Designing a minibinder against a threonine transporter

The target is a threonine transporter from Pseudomonadota, possibly just one domain of it.

Target sequence: MIFTNTALFNGTIETGLRSLMILEAFYPKNLDLDSISLLDYFVVHTADLCGPESLHPTVSARVGEYRVRRKLIQEGLQMLIRISLVSVIEATDGIRFVSADDAPAFVKLLATDYNRNLSDRAIWLAQRAQRQGDSFFAEMRAYIDRWTLEFQADEGYASA

Starting binder: MSKEELEELLKFLEKRFEEWKEIIAMLKELLKELKDMIKRYEESKDDGGGGSLSPEEIKRMRAALKFAQKFVKEILEDIEEDIEEVKRALEEQ

Co-folded model of the target and the binder:
Amino acid sequence: MIFTNTALFNGTIETGLRSLMILEAFYPKNLDLDSISLLDYFVVHTADLCGPESLHPTVSARVGEYRVRRKLIQEGLQMLIRISLVSVIEATDGIRFVSADDAPAFVKLLATDYNRNLSDRAIWLAQRAQRQGDSFFAEMRAYIDRWTLEFQADEGYASA
Amino acid sequence: MSKEELEELLKFLEKRFEEWKEIIAMLKELLKELKDMIKRYEESKDDGGGGSLSPEEIKRMRAALKFAQKFVKEILEDIEEDIEEVKRALEEQ
Repeated sequence: MIFTNTALFNGTIETGLRSLMILEAFYPKNLDLDSISLLDYFVVHTADLCGPESLHPTVSARVGEYRVRRKLIQEGLQMLIRISLVSVIEATDGIRFVSADDAPAFVKLLATDYNRNLSDRAIWLAQRAQRQGDSFFAEMRAYIDRWTLEFQADEGYASA
Repeated sequence: MSKEELEELLKFLEKRFEEWKEIIAMLKELLKELKDMIKRYEESKDDGGGGSLSPEEIKRMRAALKFAQKFVKEILEDIEEDIEEVKRALEEQ
């Protein structure tokens, strides 16, 4: 697999906390797993969308970690639901997630400089999503698809 | 990854590790304060000046802080593993 470096930065607990902070920033809008997965990548790489300086080093962005992260996000959300920090909404078009009433107080207990900067970036993403709607999510999807192809091309010399 | 990229990752991970260590130290102090508040409440006939919180609020706060402490300990373990992985990769340079 090409994910040896992707185990870095992607513990289930840390991934869950990022998801919670994203849901907090988007509240009261609920989000599905695909939307949370896109936002999880960009919340630490906001410079890729011409936003604030990225929280994670650029090298961590370019390793093909996106699909492994989706499973970790799902596991993190399940943990947060069990402890009532996230609520599930069963819509006709699928499962959606929203932060629960106790989530702001929990996040305040974990106020590192990193987490404060992460919250600011999640808010920045939420503001863009509010202004642009579904076209913003399509933009993020297209960006991920593009560098996924470029990553595979860069790795392709050994297999050719 | 290049040596320079690995060194950048290491600095980033070590900074995150130190920030989380500060949080776990703060959570430990808050738990100590709550334990003292519970003790004073249980020893008092009247709580005329000792605390502003009900026993039920104190109980919920203690549970939340205990959960947060476990949560941060697991994060520290994950970051520590990442640091060791990057250090091993640097030694192979």

All structures and binding outcomes here are computed predictions, not laboratory measurements.

1. Problem: Binder I75, in helix 2, touches target I13. Any predicted binding penalty from I75Y? Solution: Yes, a penalty. The mutant has no reliable modelled placement, so its contacts are unknown. Tyrosine may fit this spot less well than isoleucine. The starting design remains the current lead.

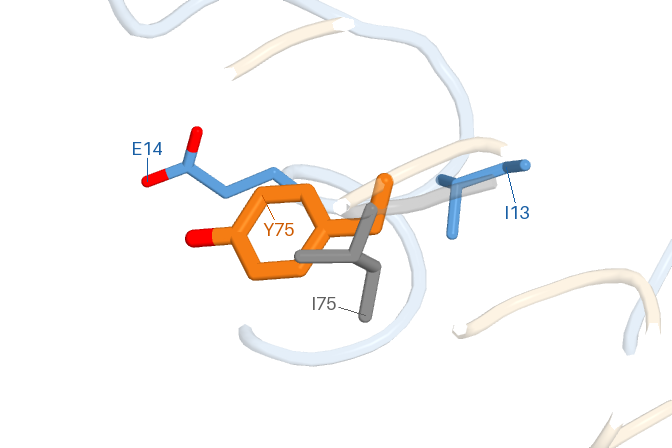
I75Y near target I13 and E14, with the old side chain gray, the new one orange and target residues blue. Each close-up shows one of several predicted models, with close polar atoms joined by dashes; the text counts only contacts that most of the models share.

2. Problem: Binder E5, in helix 1, rests against target V59. Can you tell me whether E5Y improves or worsens predicted binding? Solution: Worsens it. The pose becomes uncertain, perhaps because a bulky ring suits this loop poorly.

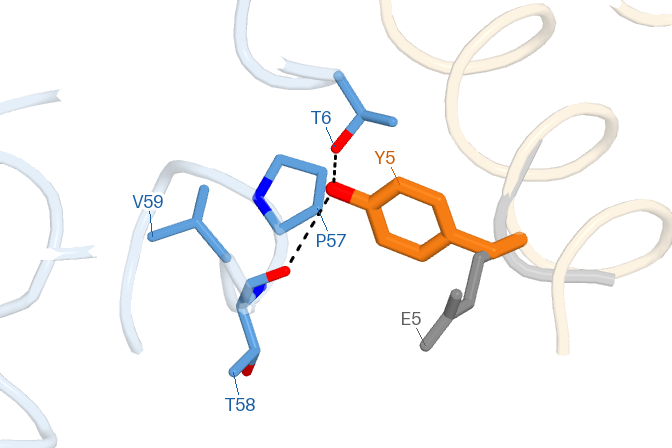
E5Y with target T6, P57, T58 and V59.

3. Problem: True or false: E5R, reversing the binder's charge beside target V59, would boost predicted affinity. Solution: False; it goes down, again without a dependable pose. Both replacements are larger and lack the acid group, so either feature may matter.

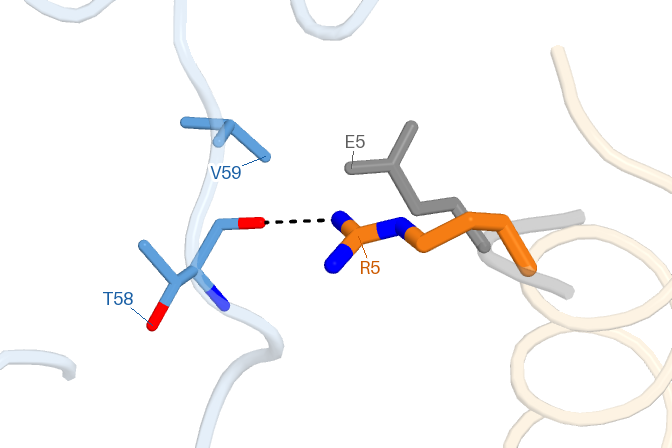
E5R with target T58 and V59.

4. Problem: Binder W20, in helix 1, contacts target L17, L110 and N115. Is a penalty expected from W20F? Solution: Yes, a large one, and the docking is unclear. Phenylalanine stays aromatic, but probably cannot replace tryptophan's broad surface or its hydrogen-bonding NH.

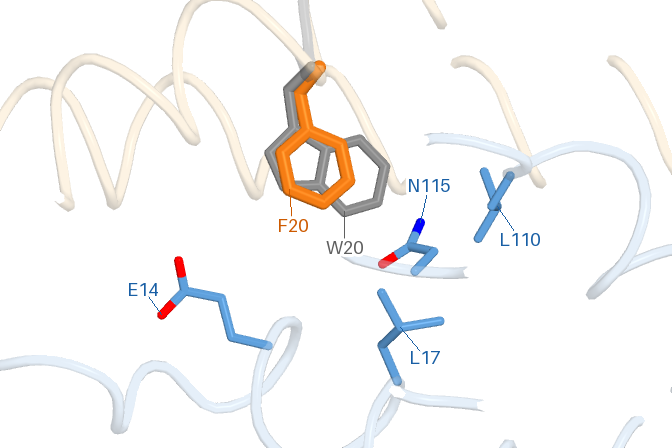
W20F with target E14, L17, L110 and N115.

5. Problem: Binder R16, in helix 1, forms a salt bridge with target E14 and touches Y114, while binder I75 meets target I13. Do R16M and I75V together improve or worsen modelled binding? Solution: They worsen it greatly, leaving no trustworthy pose. Methionine cannot form the salt bridge and valine offers less nonpolar surface, but their effects cannot be separated.

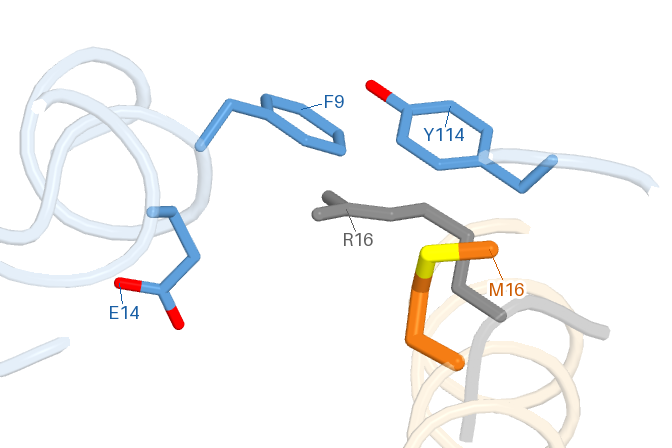
R16M with target F9, E14 and Y114.

6. Problem: True or false: I75N, at the binder's contact with target I13, would raise computed affinity. Solution: False; it falls, and the placement is doubtful. A polar amide is probably a poor partner for I13. With tyrosine also losing, the site seems to prefer isoleucine's shape and nonpolar character.

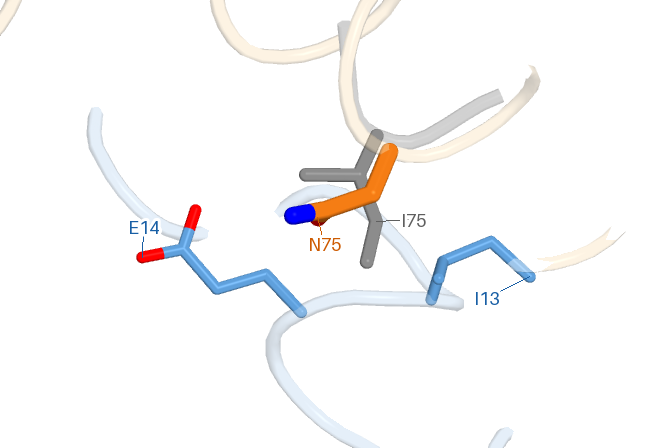
I75N with target I13 and E14.

7. Problem: Binder F67, in helix 2, lies against target I83 and F106. Does F67L carry a predicted penalty? Solution: None; it's a large bonus. L67 keeps both partners, while binder F71 gains target L80 and I83 and leaves L110. The smaller side chain may let the neighboring ring settle better into this hydrophobic patch. The mutant becomes the current lead.

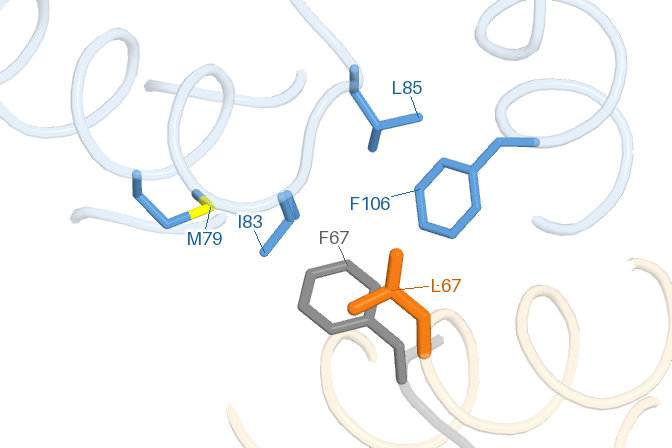
F67L with target M79, I83, L85 and F106.

8. Problem: Binder R16 pairs with target E14 and touches Y114, and binder E85, in helix 2, touches target F3. Do R16E and E85I help or hurt predicted binding? Solution: They hurt it badly, and no convincing pose emerges. Replacing the salt bridge with like charges is a plausible cause, though E85I may contribute. The current lead keeps both original residues.

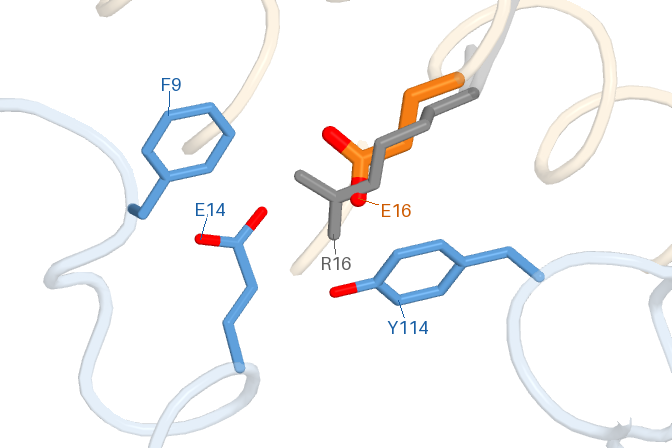
R16E with target F9, E14 and Y114.

9. Problem: In binder helix 1, E19 touches target T112, hydrogen-bonds to the Y114 backbone and sits near the like-charged D113. Binder I23 touches target L110 and T112. True or false: E19D with I23Q would boost predicted affinity. Solution: True, it goes up. D19 keeps the backbone bond, adds a hydrogen bond to T112, touches Y114 and no longer lies close to D113. Q23 retains the old contacts and hydrogen-bonds to N115 and the backbone of L109, A111 and T112. Elsewhere, binder E5 bonds to target S60 and binder W20 shifts from target L110 and T112 toward E14. Satisfying the loop's polar groups probably helps, though neither swap can be credited alone. Both join F67L in the current lead.

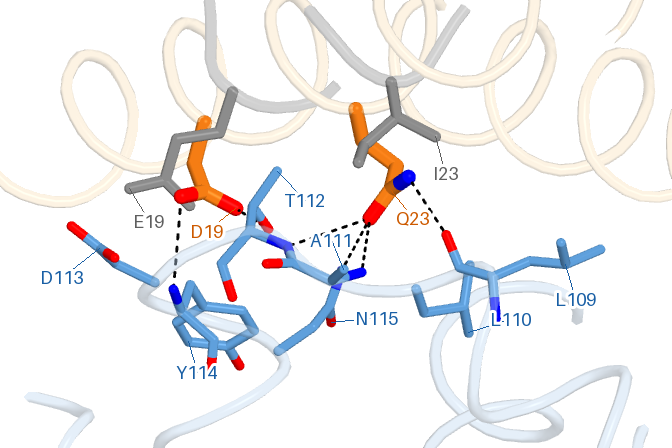
I23Q and E19D with target L109 through N115.

10. Problem: Binder K15 in helix 1 and R60 in helix 2 have no lasting target contacts. Any modelled penalty from K15Y with R60A? Solution: None, and no bonus either. Y15 hydrogen-bonds to target D113 and touches Y114, while A60 stays uninvolved. Binder D19 now lies near the negative D113, and binder D19 and M26 lose packing against target T112, so gains and losses may cancel. Neither swap is kept.

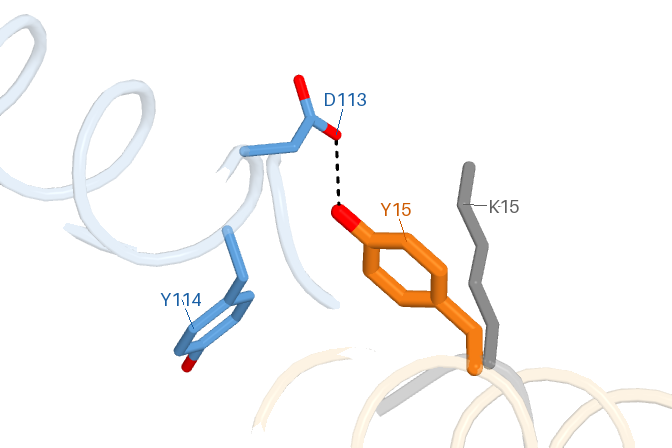
K15Y with target D113 and Y114.

11. Problem: Binder A63, in helix 2, makes no steady contact with the target. Can you tell me whether A63R improves or worsens predicted binding? Solution: Neither; it looks neutral. Arginine finds no partner either, which likely explains the result. The current lead stands.

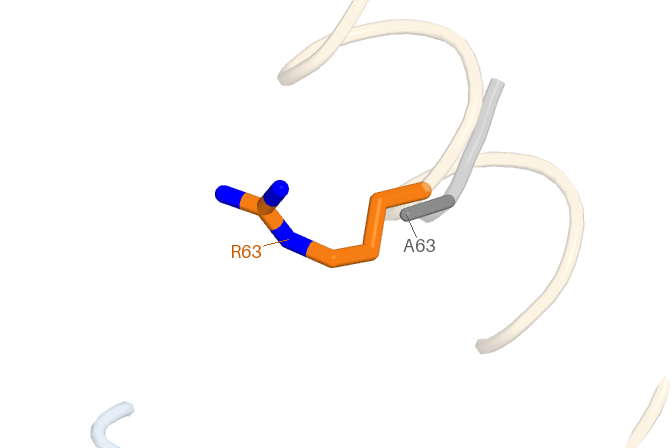
A63R, with no target residue near enough to draw.

12. Problem: Binder E85 touches target F3. True or false: E85F would raise computed affinity. Solution: False; it stays about level. F85 touches target M1 as well as F3, but the target's N-terminal end may be too mobile to reward extra contact. The swap is dropped.

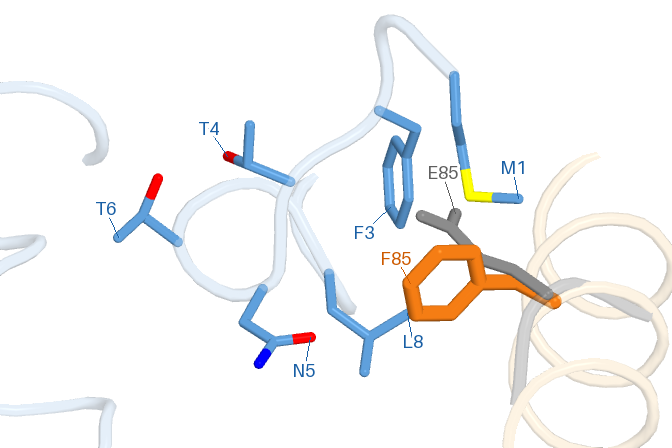
E85F with target M1, F3, T4, N5, T6 and L8.

13. Problem: In binder helix 2, A63 has no steady partner and A89 touches target F3. Is there a predicted cost to A63R with A89F? Solution: No cost, and no gain. R63 remains unpaired and F89 still meets F3, so the larger side chains seem to add little. Neither is retained.

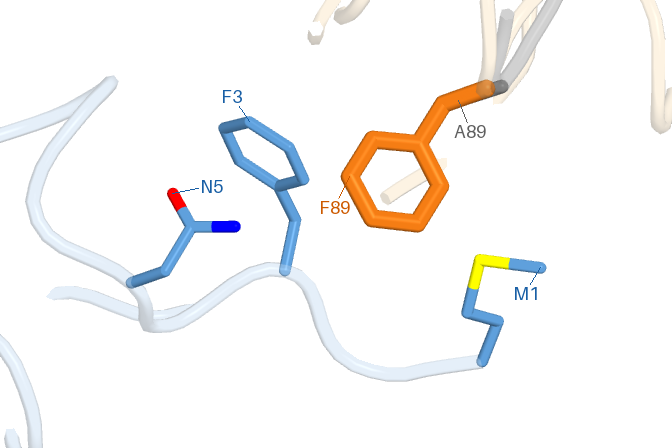
A89F with target M1, F3 and N5.

14. Problem: Binder G48, in the loop between the helices, has no persistent target contact. Does G48P improve or worsen modelled binding? Solution: Neither. Proline restricts the backbone but makes no steady contact, and the loop is probably too remote to matter. The current lead is unchanged.

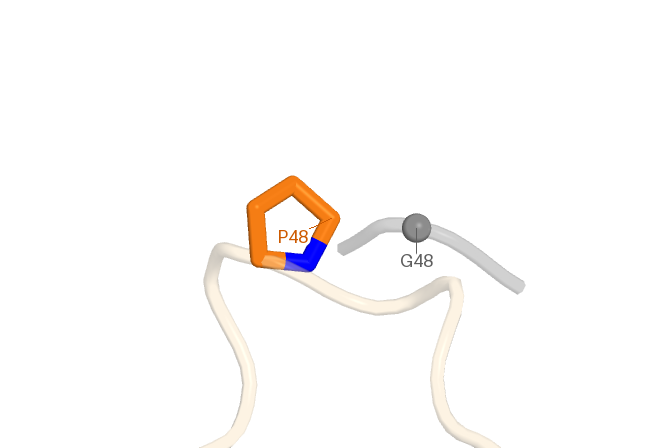
G48P, with the old binder overlaid on the new pose and no target residue in range.

15. Problem: True or false: A89F alone, at the binder's contact with target F3, would boost predicted affinity. Solution: False; it holds about steady. F89 reaches target M1 and F3, much as F85 does, again suggesting that this edge offers little reward. A89 stays.

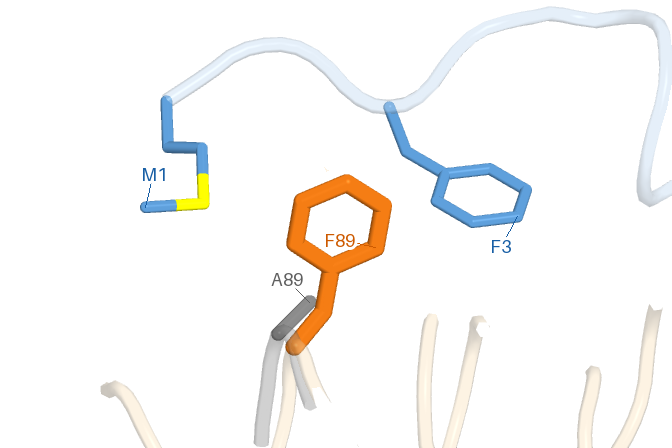
A89F with target M1 and F3.

16. Problem: Binder K73, in helix 2, has no regular target partner. Any computed penalty from K73V? Solution: None, nor a bonus. Valine also stays out of contact, so the lost charge presumably matters little to the interface. The swap is not kept.

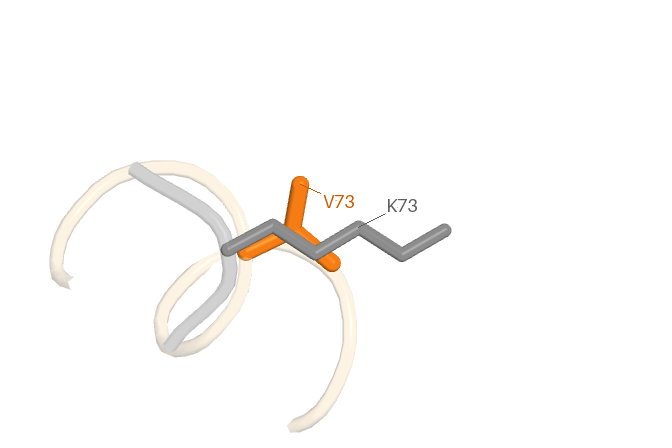
K73V, with no target residue close enough to show.

The best design is mutant 9, carrying E19D, I23Q and F67L. It has a confidently modelled interface and is predicted to bind far better than the start.

Final binder: MSKEELEELLKFLEKRFEDWKEQIAMLKELLKELKDMIKRYEESKDDGGGGSLSPEEIKRMRAALKLAQKFVKEILEDIEEDIEEVKRALEEQ

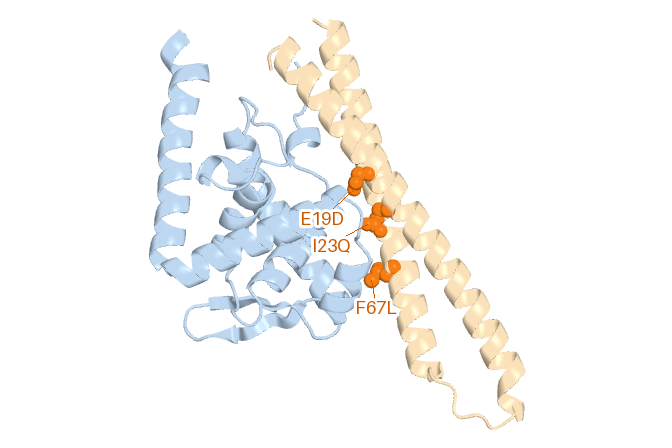
The final complex, with the target pale blue, the binder pale orange and side chains changed from the start as orange spheres.

The predictions favor a fitted nonpolar face on binder helix 2: leucine rather than phenylalanine at 67 against target I83 and F106, F71 against target I13, L17, M79, I83 and F106, and isoleucine at 75 against target I13.

On helix 1, they favor polar partners for the target's L109 to N115 stretch, supplied by binder D19 and Q23 together. Binder R16 and W20 engage target E14 through a salt bridge and a hydrogen bond, and binder E5 bonds to target S60.

They argue against tyrosine or arginine at binder position 5, phenylalanine at 20, and tyrosine or asparagine at 75. Removing R16 also looks risky, although it is only tested alongside other swaps. Added rings near target F3 and changes away from the interface bring no clear predicted gain.